Researcher: The target is a bacterial PIN domain ribonuclease of the VapC toxin family, and the binder is a 114-residue nanobody.

Target sequence: MTENTFVDTNIFVYFRDSADESKQTIASECLSKLWENKTGYISTQVLNEYFVTVTKKIRIPLSTSDAWSDIEELEKWNPVNMNFDLLKTAYQAISTYSLSWWDALIIAAANVCGCKSILSEDFSTEKDYFGIKVINPFVS

Starting nanobody: DVQLQESGGGLVQAGGSLRLSCAASGSISRMVLLGWWRQAPGKEREFVARIFNSGGAALADSVKGRFTISIDSAENTLALQMNRLKPEDTAVYYCFAENFPEYWGQGTQVTVSS

Here is the predicted structure of the unmutated complex.
């Protein structure tokens, strides 16, 4: 994957969580390519959602110290900080599309990073937001 | 940062065995995926074996039945047992670990003489 791609939280969770080895394998392949090509992008919202999900929602939760160690490694992806300009962009997105607020924030972050794609399993049903394509790597 | 160091390479005759080991500066139990790749002269790096820390292992078709990948959590090492070695197994073998960044070792030379 050679184009700039924003990575939604669920991809990182599938990579960490061994509950579904098939999705873990697919997530690993996607993340490896984005890391090697330096084309993967995330935001501090992704870090927050990841921490909550892996400590409270997955079947075998991580300890908070293990989750924090994961956050420290995810910081090496240079996450974009959520700021008021991103909130403005997210507001414009919900004015144009049928999006949840949280998905609109993902669109805003992807836009600021210059991403052409978003990798996500459970993003909103539209395929294109402001020219940014949503790709579910788990479906054929 | 995690640093990986391979050992156990060397020269062996065809049909022989070697055991490669990879030591990590941080806990490998926190890595999601560990593995081995190799690079023969003039060729691209190729997949050899990987293991999820949860236990799921996969090997390249060319080494199935001959190589075994394992994790020793007590020793904090990843191992590759290589049996019935062939001259075409000659390569530099790299230890690999993935969490969100990727970590690679420096490589260890394996040479199989005919």
């Amino acid at each position: 994957m050679t184009e700039n791609t924003f990575v939604d939280t669920n991809i990182f969770v599938y990579f960490r969580d061994s509950a579904d080895e098939s999705k873990q394998t697919i997530a690993s392949e996607c993340l490896s390519k984005l890391w090697e090509n330096k084309t993967g992008y995330i935001s501090t919202q992704v870090l927050n959602e990841y921490f909550v999900t892996v400590t409270k929602k997955i079947r075998i939760p991580l300890s908070t110290s293990d989750a924090w160690s994961d956050i420290e490694e995810l910081e090496k992806w240079n996450p974009v900080n959520m700021n008021f300009d991103l909130l403005k962009t997210a507001y414009q997105a919900i004015s144009t599309y049928s999006l949840s607020w949280w998905d609109a924030l993902i669109i805003a972050a992807a836009n600021v990073c210059g991403c052409k794609s978003i990798l996500s399993e459970d993003f909103s049903t539209e395929k294109d937001y402001f020219g940014i394509k949503v790709i579910n790597p788990f479906v054929s | 940062d995690v640093q990986l160091q391979e050992s156990g390479g060397g020269l062996v005759q065809a049909g022989g065995s070697l055991r490669l080991s990879c030591a990590a500066s941080g806990s490998i139990s926190r890595m999601v995926l560990l593995g081995w790749w190799r690079q023969a002269p003039g060729k691209e790096r190729e997949f050899v074996a990987r293991i999820f820390n949860s236990g799921g292992a996969a090997l390249a078709d060319s080494v199935k039945g001959r190589f075994t990948i394992s994790i020793d959590s007590a020793e904090n090492t990843l191992a590759l047992q290589m049996n019935r070695l062939k001259p075409e197994d000659t390569a530099v073998y790299y230890c690999f670990a993935e969490n969100f960044p990727e970590y690679w070792g420096q490589g260890t030379q394996v040479t199989v003489s005919s």

What is the site like?

Modeller: It is mostly helical. The target's Phe12, Phe15, Leu31, Trp35, Tyr50, Leu74 and Trp77 offer hydrophobic surface among charged residues such as Arg16, Glu36, Asp70, Glu73 and Lys76. Numbering is sequential along each chain, with no antibody scheme. The structures and all effects on binding are computed predictions, not measurements.

Researcher: Each step is compared with the baseline, the best design so far. What does Phe100→Tyr do in the binder's CDR3?

Modeller: The predicted effect is positive, and the mutation joins the baseline. Phenylalanine already lies against target residues including Phe12, Phe15, Tyr50 and Leu74, with a backbone hydrogen bond to Trp77. Tyrosine keeps these contacts and adds hydrogen bonds to the target's Tyr50 and the Phe12 backbone. The pocket appears to suit a ring with a polar tip.

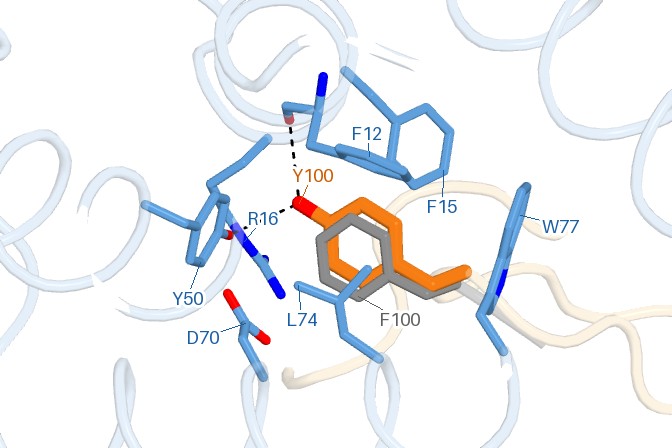
Phe100→Tyr, with the old side chain gray, the new one orange and target residues, including Phe12, Phe15 and Tyr50, blue. Throughout, dashed lines are the polar contacts of just the one model drawn; some don't hold up in repeat predictions, and the text doesn't count them.

Researcher: What about Leu33→Met in CDR1?

Modeller: It comes out far behind in the prediction and is dropped. Leucine only grazes the target's Ser28, and the methionine variant cannot be placed reliably on the target. So light a contact does not explain so large a loss.

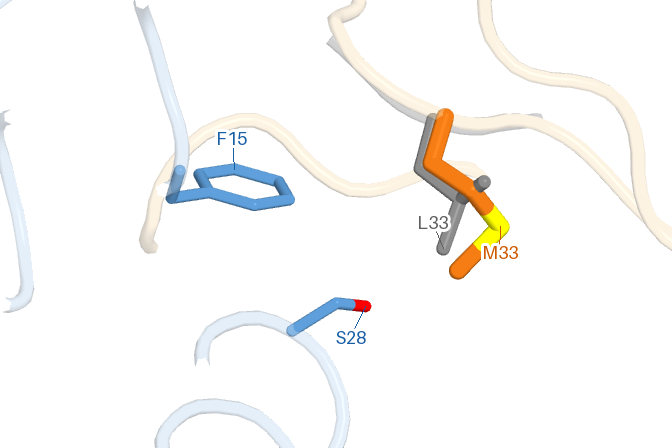
Leu33→Met, shown with the target's Phe15 and Ser28.

Researcher: And Glu98→Val in CDR3?

Modeller: Predicted affinity decreases sharply, so glutamate stays. It rests against the target's Phe15 and hydrogen-bonds to Ser28, whereas the valine variant has no dependable binding geometry. A short, branched side chain may lack the reach needed here.

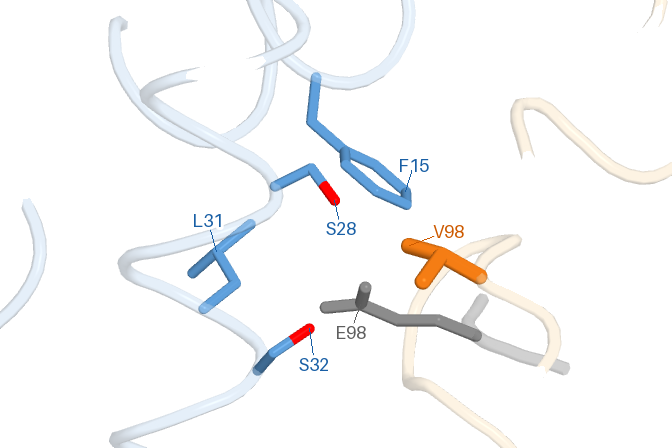
Glu98→Val, with the target's Phe15, Ser28, Leu31 and Ser32.

Researcher: How does Glu102→Leu, also in CDR3, fare?

Modeller: It is expected to help greatly and is carried forward. Glutamate hydrogen-bonds to the target's Ser32 and touches Trp35, but puts its negative charge beside Glu36. Leucine gives up the Ser32 contact, lies against Trp35 and Glu36, and makes a backbone hydrogen bond to Trp35. Nearby, the binder's Glu98 switches its hydrogen bond from the target's Ser28 to Ser32. Relief of charge repulsion, with a nonpolar neighbour for the tryptophan, is a likely reason for the gain.

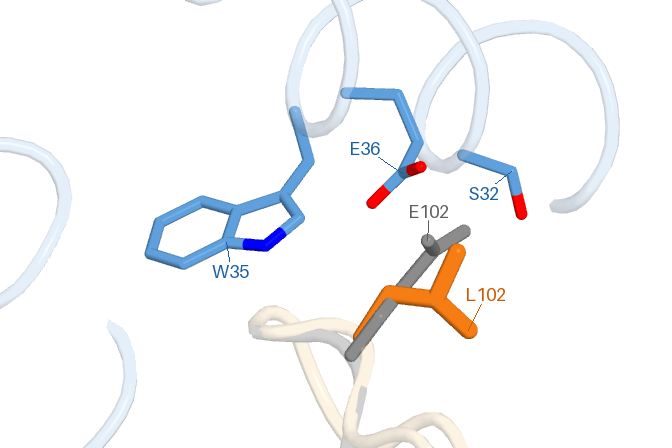
Glu102→Leu beside the target's Ser32, Trp35 and Glu36.

Researcher: What does Glu98→Val do on this new baseline?

Modeller: The predicted effect is again negative, though less severe, and the baseline stands. Valine still touches the target's Phe15 but loses glutamate's packing and hydrogen bonding with Ser32. That supports the idea that this position needs length.

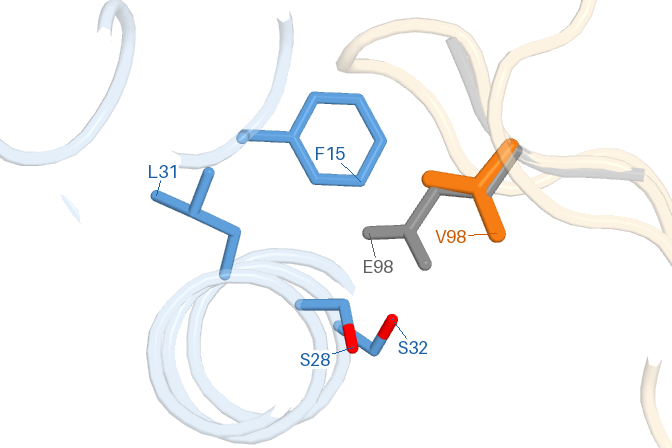
Glu98→Val, drawn with target residues Phe15, Ser28, Leu31 and Ser32.

Researcher: What happens with Tyr100→Glu in CDR3?

Modeller: It is expected to hurt badly, and tyrosine is retained. The ring sits among the target's Phe12, Phe15, Leu31, Tyr50 and Leu74, and with glutamate no trustworthy complex emerges. The mutation probably costs aromatic packing while bringing a negative charge into a hydrophobic pocket next to the target's Asp70 and Glu73.

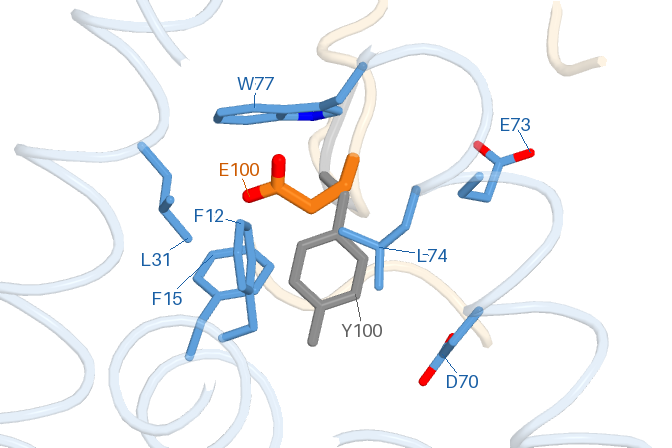
Tyr100→Glu laid onto the earlier design's pose, with target residues including Phe12, Phe15, Asp70 and Glu73.

Researcher: And Arg30→Asn in CDR1?

Modeller: Predicted affinity decreases, so arginine stays. It forms salt bridges with the target's Asp66 and Asp70 and hydrogen-bonds to the Asp66 backbone, while asparagine only brushes Arg16 and Asp66. The binder's Trp104 also loses its hydrogen bond to the target's Glu36. Reaching the aspartates seems to outweigh arginine's closeness to the target's positive Arg16.

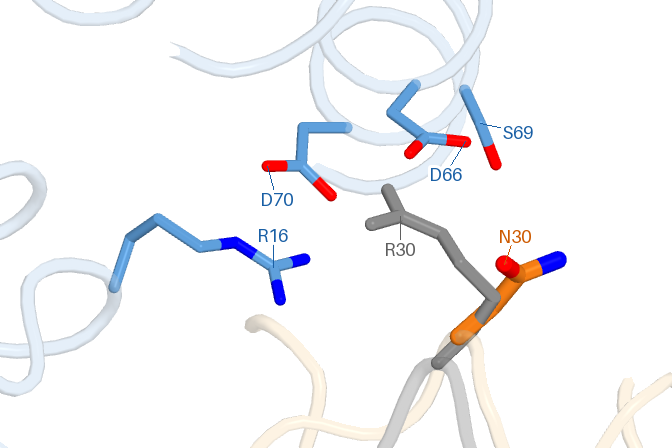
Arg30→Asn, with the target's Arg16, Asp66, Ser69 and Asp70.

Researcher: What is the result of Pro101→Asp in CDR3?

Modeller: The predicted effect is strongly negative, and the mutation is set aside. Proline nestles against the target's Trp35, Glu73 and Lys76. Aspartate keeps the Trp35 contact and gains a salt bridge to Lys76, but sits near the similarly charged Glu73. The binder's Val32, Tyr100 and Trp104 lose contacts too. Repulsion and the loss of proline's hold on the loop shape may cost more than the salt bridge returns.

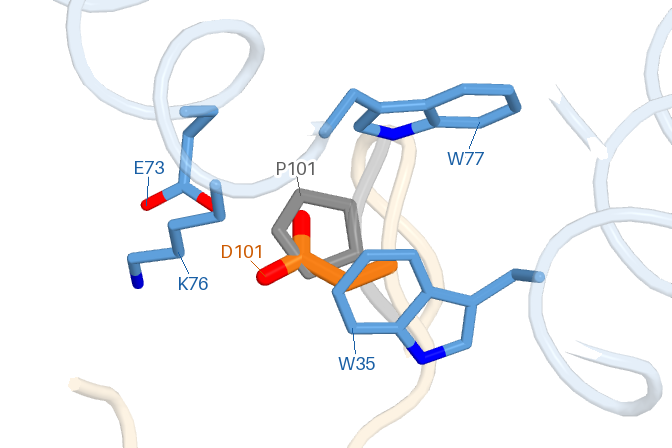
Pro101→Asp among the target's Trp35, Glu73, Lys76 and Trp77.

Researcher: How about Gly56→Lys in CDR2?

Modeller: Predicted affinity is essentially unchanged, and the baseline keeps glycine. Glycine hardly reaches the target's Glu21, while lysine lies against it without forming a salt bridge. Simply placing opposite charges near each other appears to add little here.

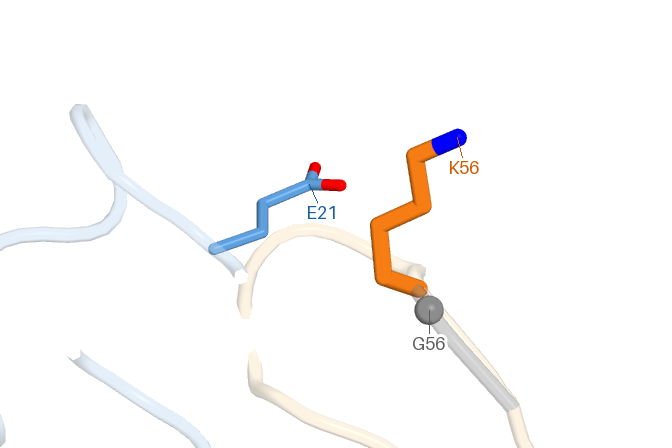
Gly56→Lys next to the target's Glu21.

Researcher: What does the charge reversal Arg50→Glu do in CDR2?

Modeller: It comes out about level in the prediction and is not adopted. Arginine makes only glancing contact with the target's Glu21 and Thr25, and glutamate makes no lasting contact. The binder's Glu98 loses a hydrogen bond to the target's Ser32 at no evident cost. The charge at binder position 50 seems to matter little.

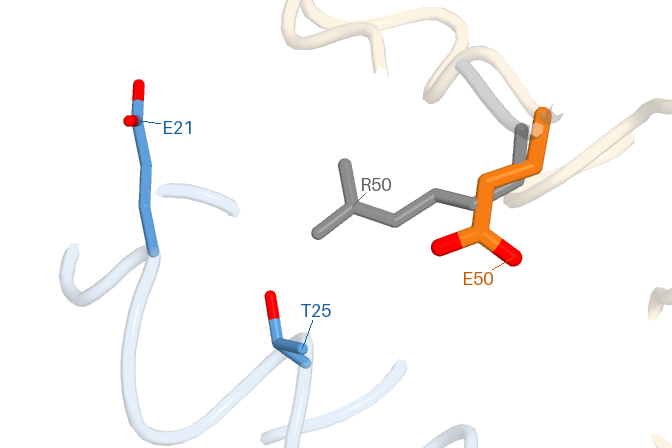
Arg50→Glu, with the target's Glu21 and Thr25.

Researcher: And Glu98→Met in CDR3?

Modeller: Predicted affinity increases, making this the baseline. Methionine gives up glutamate's hydrogen bonds to the target's Ser32, still lies against Phe15 and Ser32, and also reaches Leu31. A long, flexible, nonpolar chain plausibly suits this patch, supplying the reach valine lacks without the cost of partly burying a charge.

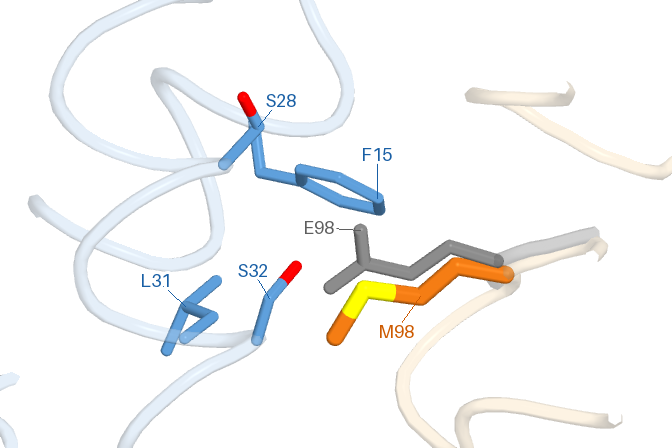
Glu98→Met beside the target's Phe15, Ser28, Leu31 and Ser32.

Researcher: What follows from Phe52→His in CDR2?

Modeller: It comes out behind in the prediction, so phenylalanine remains. That ring lies along the target's Gln24, Thr25 and Ser28. Histidine keeps Gln24 and hydrogen-bonds to Thr25 but loses Ser28. Other contacts shift, including loss of the hydrogen bond from the binder's Asn99 to the target's Asp70. Broad packing on this helix may be worth more than the new polar contact.

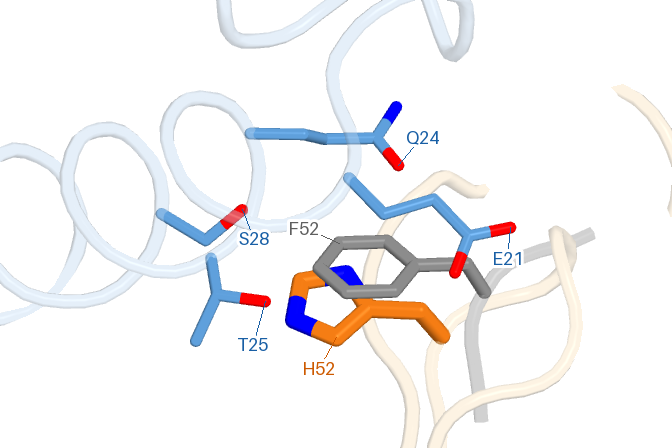
Phe52→His, with the target's Glu21, Gln24, Thr25 and Ser28.

Researcher: How does Met98→Arg in CDR3 turn out?

Modeller: Predicted affinity decreases steeply, and methionine is kept. Where methionine meets the target's Phe15, Leu31 and Ser32, the arginine variant has no reliable placement to inspect. Length alone is apparently insufficient, and a bulky positive tip may fit this largely nonpolar patch poorly.

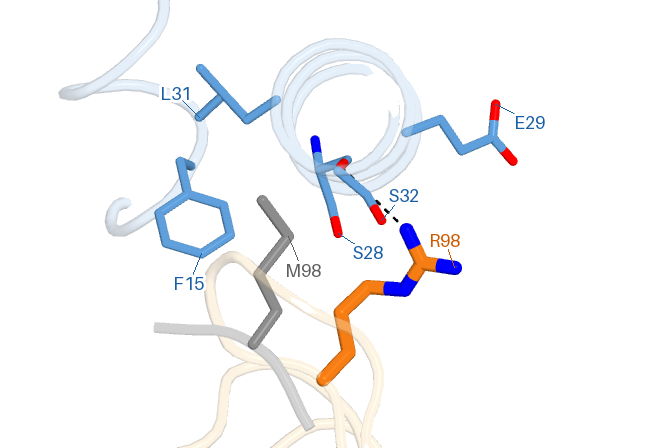
Met98→Arg, shown with the target's Phe15, Ser28, Glu29, Leu31 and Ser32.

Researcher: What about Leu33→Val in CDR1?

Modeller: The predicted effect is neutral, and leucine stays. In this baseline leucine touches the target's Phe15, as does valine. The binder's Phe52 gains contact with the target's Glu21, while its Asn99 loses the hydrogen bond to the target's Asp70. The position may prefer branched side chains to methionine, though that mutation belongs to an earlier baseline.

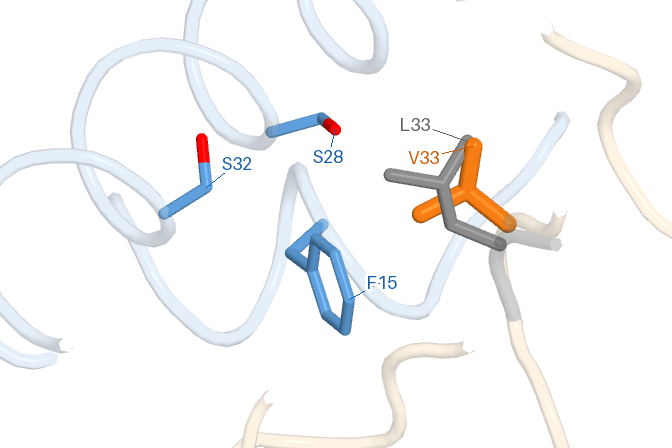
Leu33→Val, with the target's Phe15, Ser28 and Ser32.

Researcher: And Ala57→Thr in CDR2?

Modeller: This step is expected neither to help nor to hurt, and the baseline holds. Alanine has no persistent contact with the target, and threonine merely skims its Glu21, consistent with a position at the fringe of the interface.

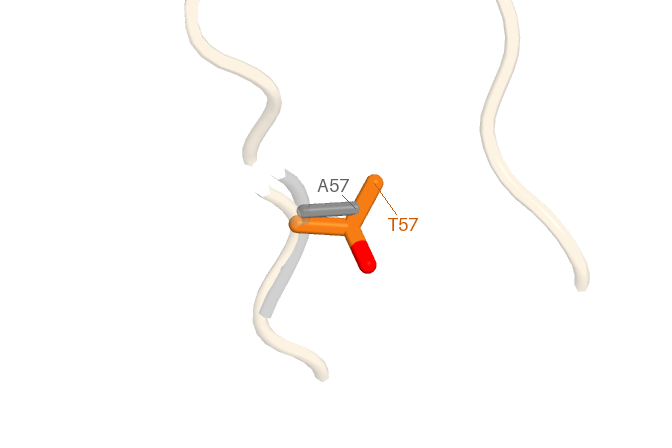
Ala57→Thr, with no target residue close enough to be drawn.

Researcher: Which design is best overall?

Modeller: The one carrying Phe100→Tyr, Glu102→Leu and Glu98→Met. It comes out far ahead of the start in the prediction, and its interface is modelled with confidence.

Its sequence is: DVQLQESGGGLVQAGGSLRLSCAASGSISRMVLLGWWRQAPGKEREFVARIFNSGGAALADSVKGRFTISIDSAENTLALQMNRLKPEDTAVYYCFAMNYPLYWGQGTQVTVSS

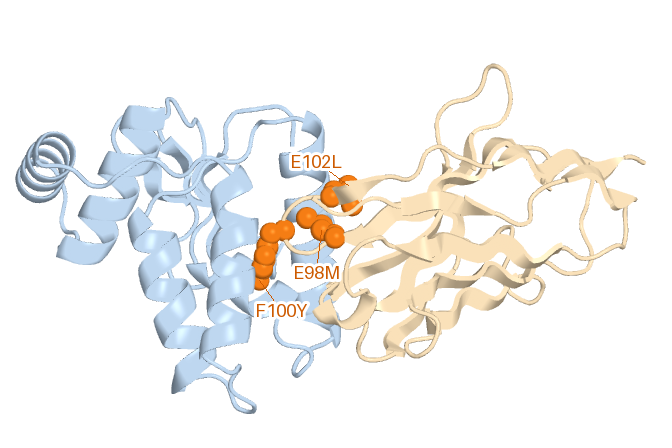
The whole final complex, with the target pale blue, the binder pale orange and side chains that differ from the start as orange spheres.

Researcher: What does this target want from a binder?

Modeller: The predictions favor an interface built around CDR3. They prefer a long nonpolar methionine at binder position 98, against the target's Phe15 and Leu31, and tyrosine at 100, filling the aromatic pocket and hydrogen-bonding to the target's Tyr50. Proline at 101 and leucine at 102 cover the target's Trp35. The binder's Asn99, Tyr103, Trp104 and Asp1 add polar contacts, although no step tests them.

Outside CDR3, the predictions favor a long positive side chain at binder position 30, facing the target's aspartates, and phenylalanine over histidine at 52. Binder positions 50, 56 and 57 appear indifferent to the mutations tried, and 33 accepts leucine or valine.

They disfavor acidic residues at binder positions 100, 101 and 102, near the target's Asp70, Glu73 and Glu36, as well as valine or arginine at 98 and methionine at 33. Overall, they reward covering the target's hydrophobic surface with side chains of suitable reach while keeping negative charge away from the acidic residues around it.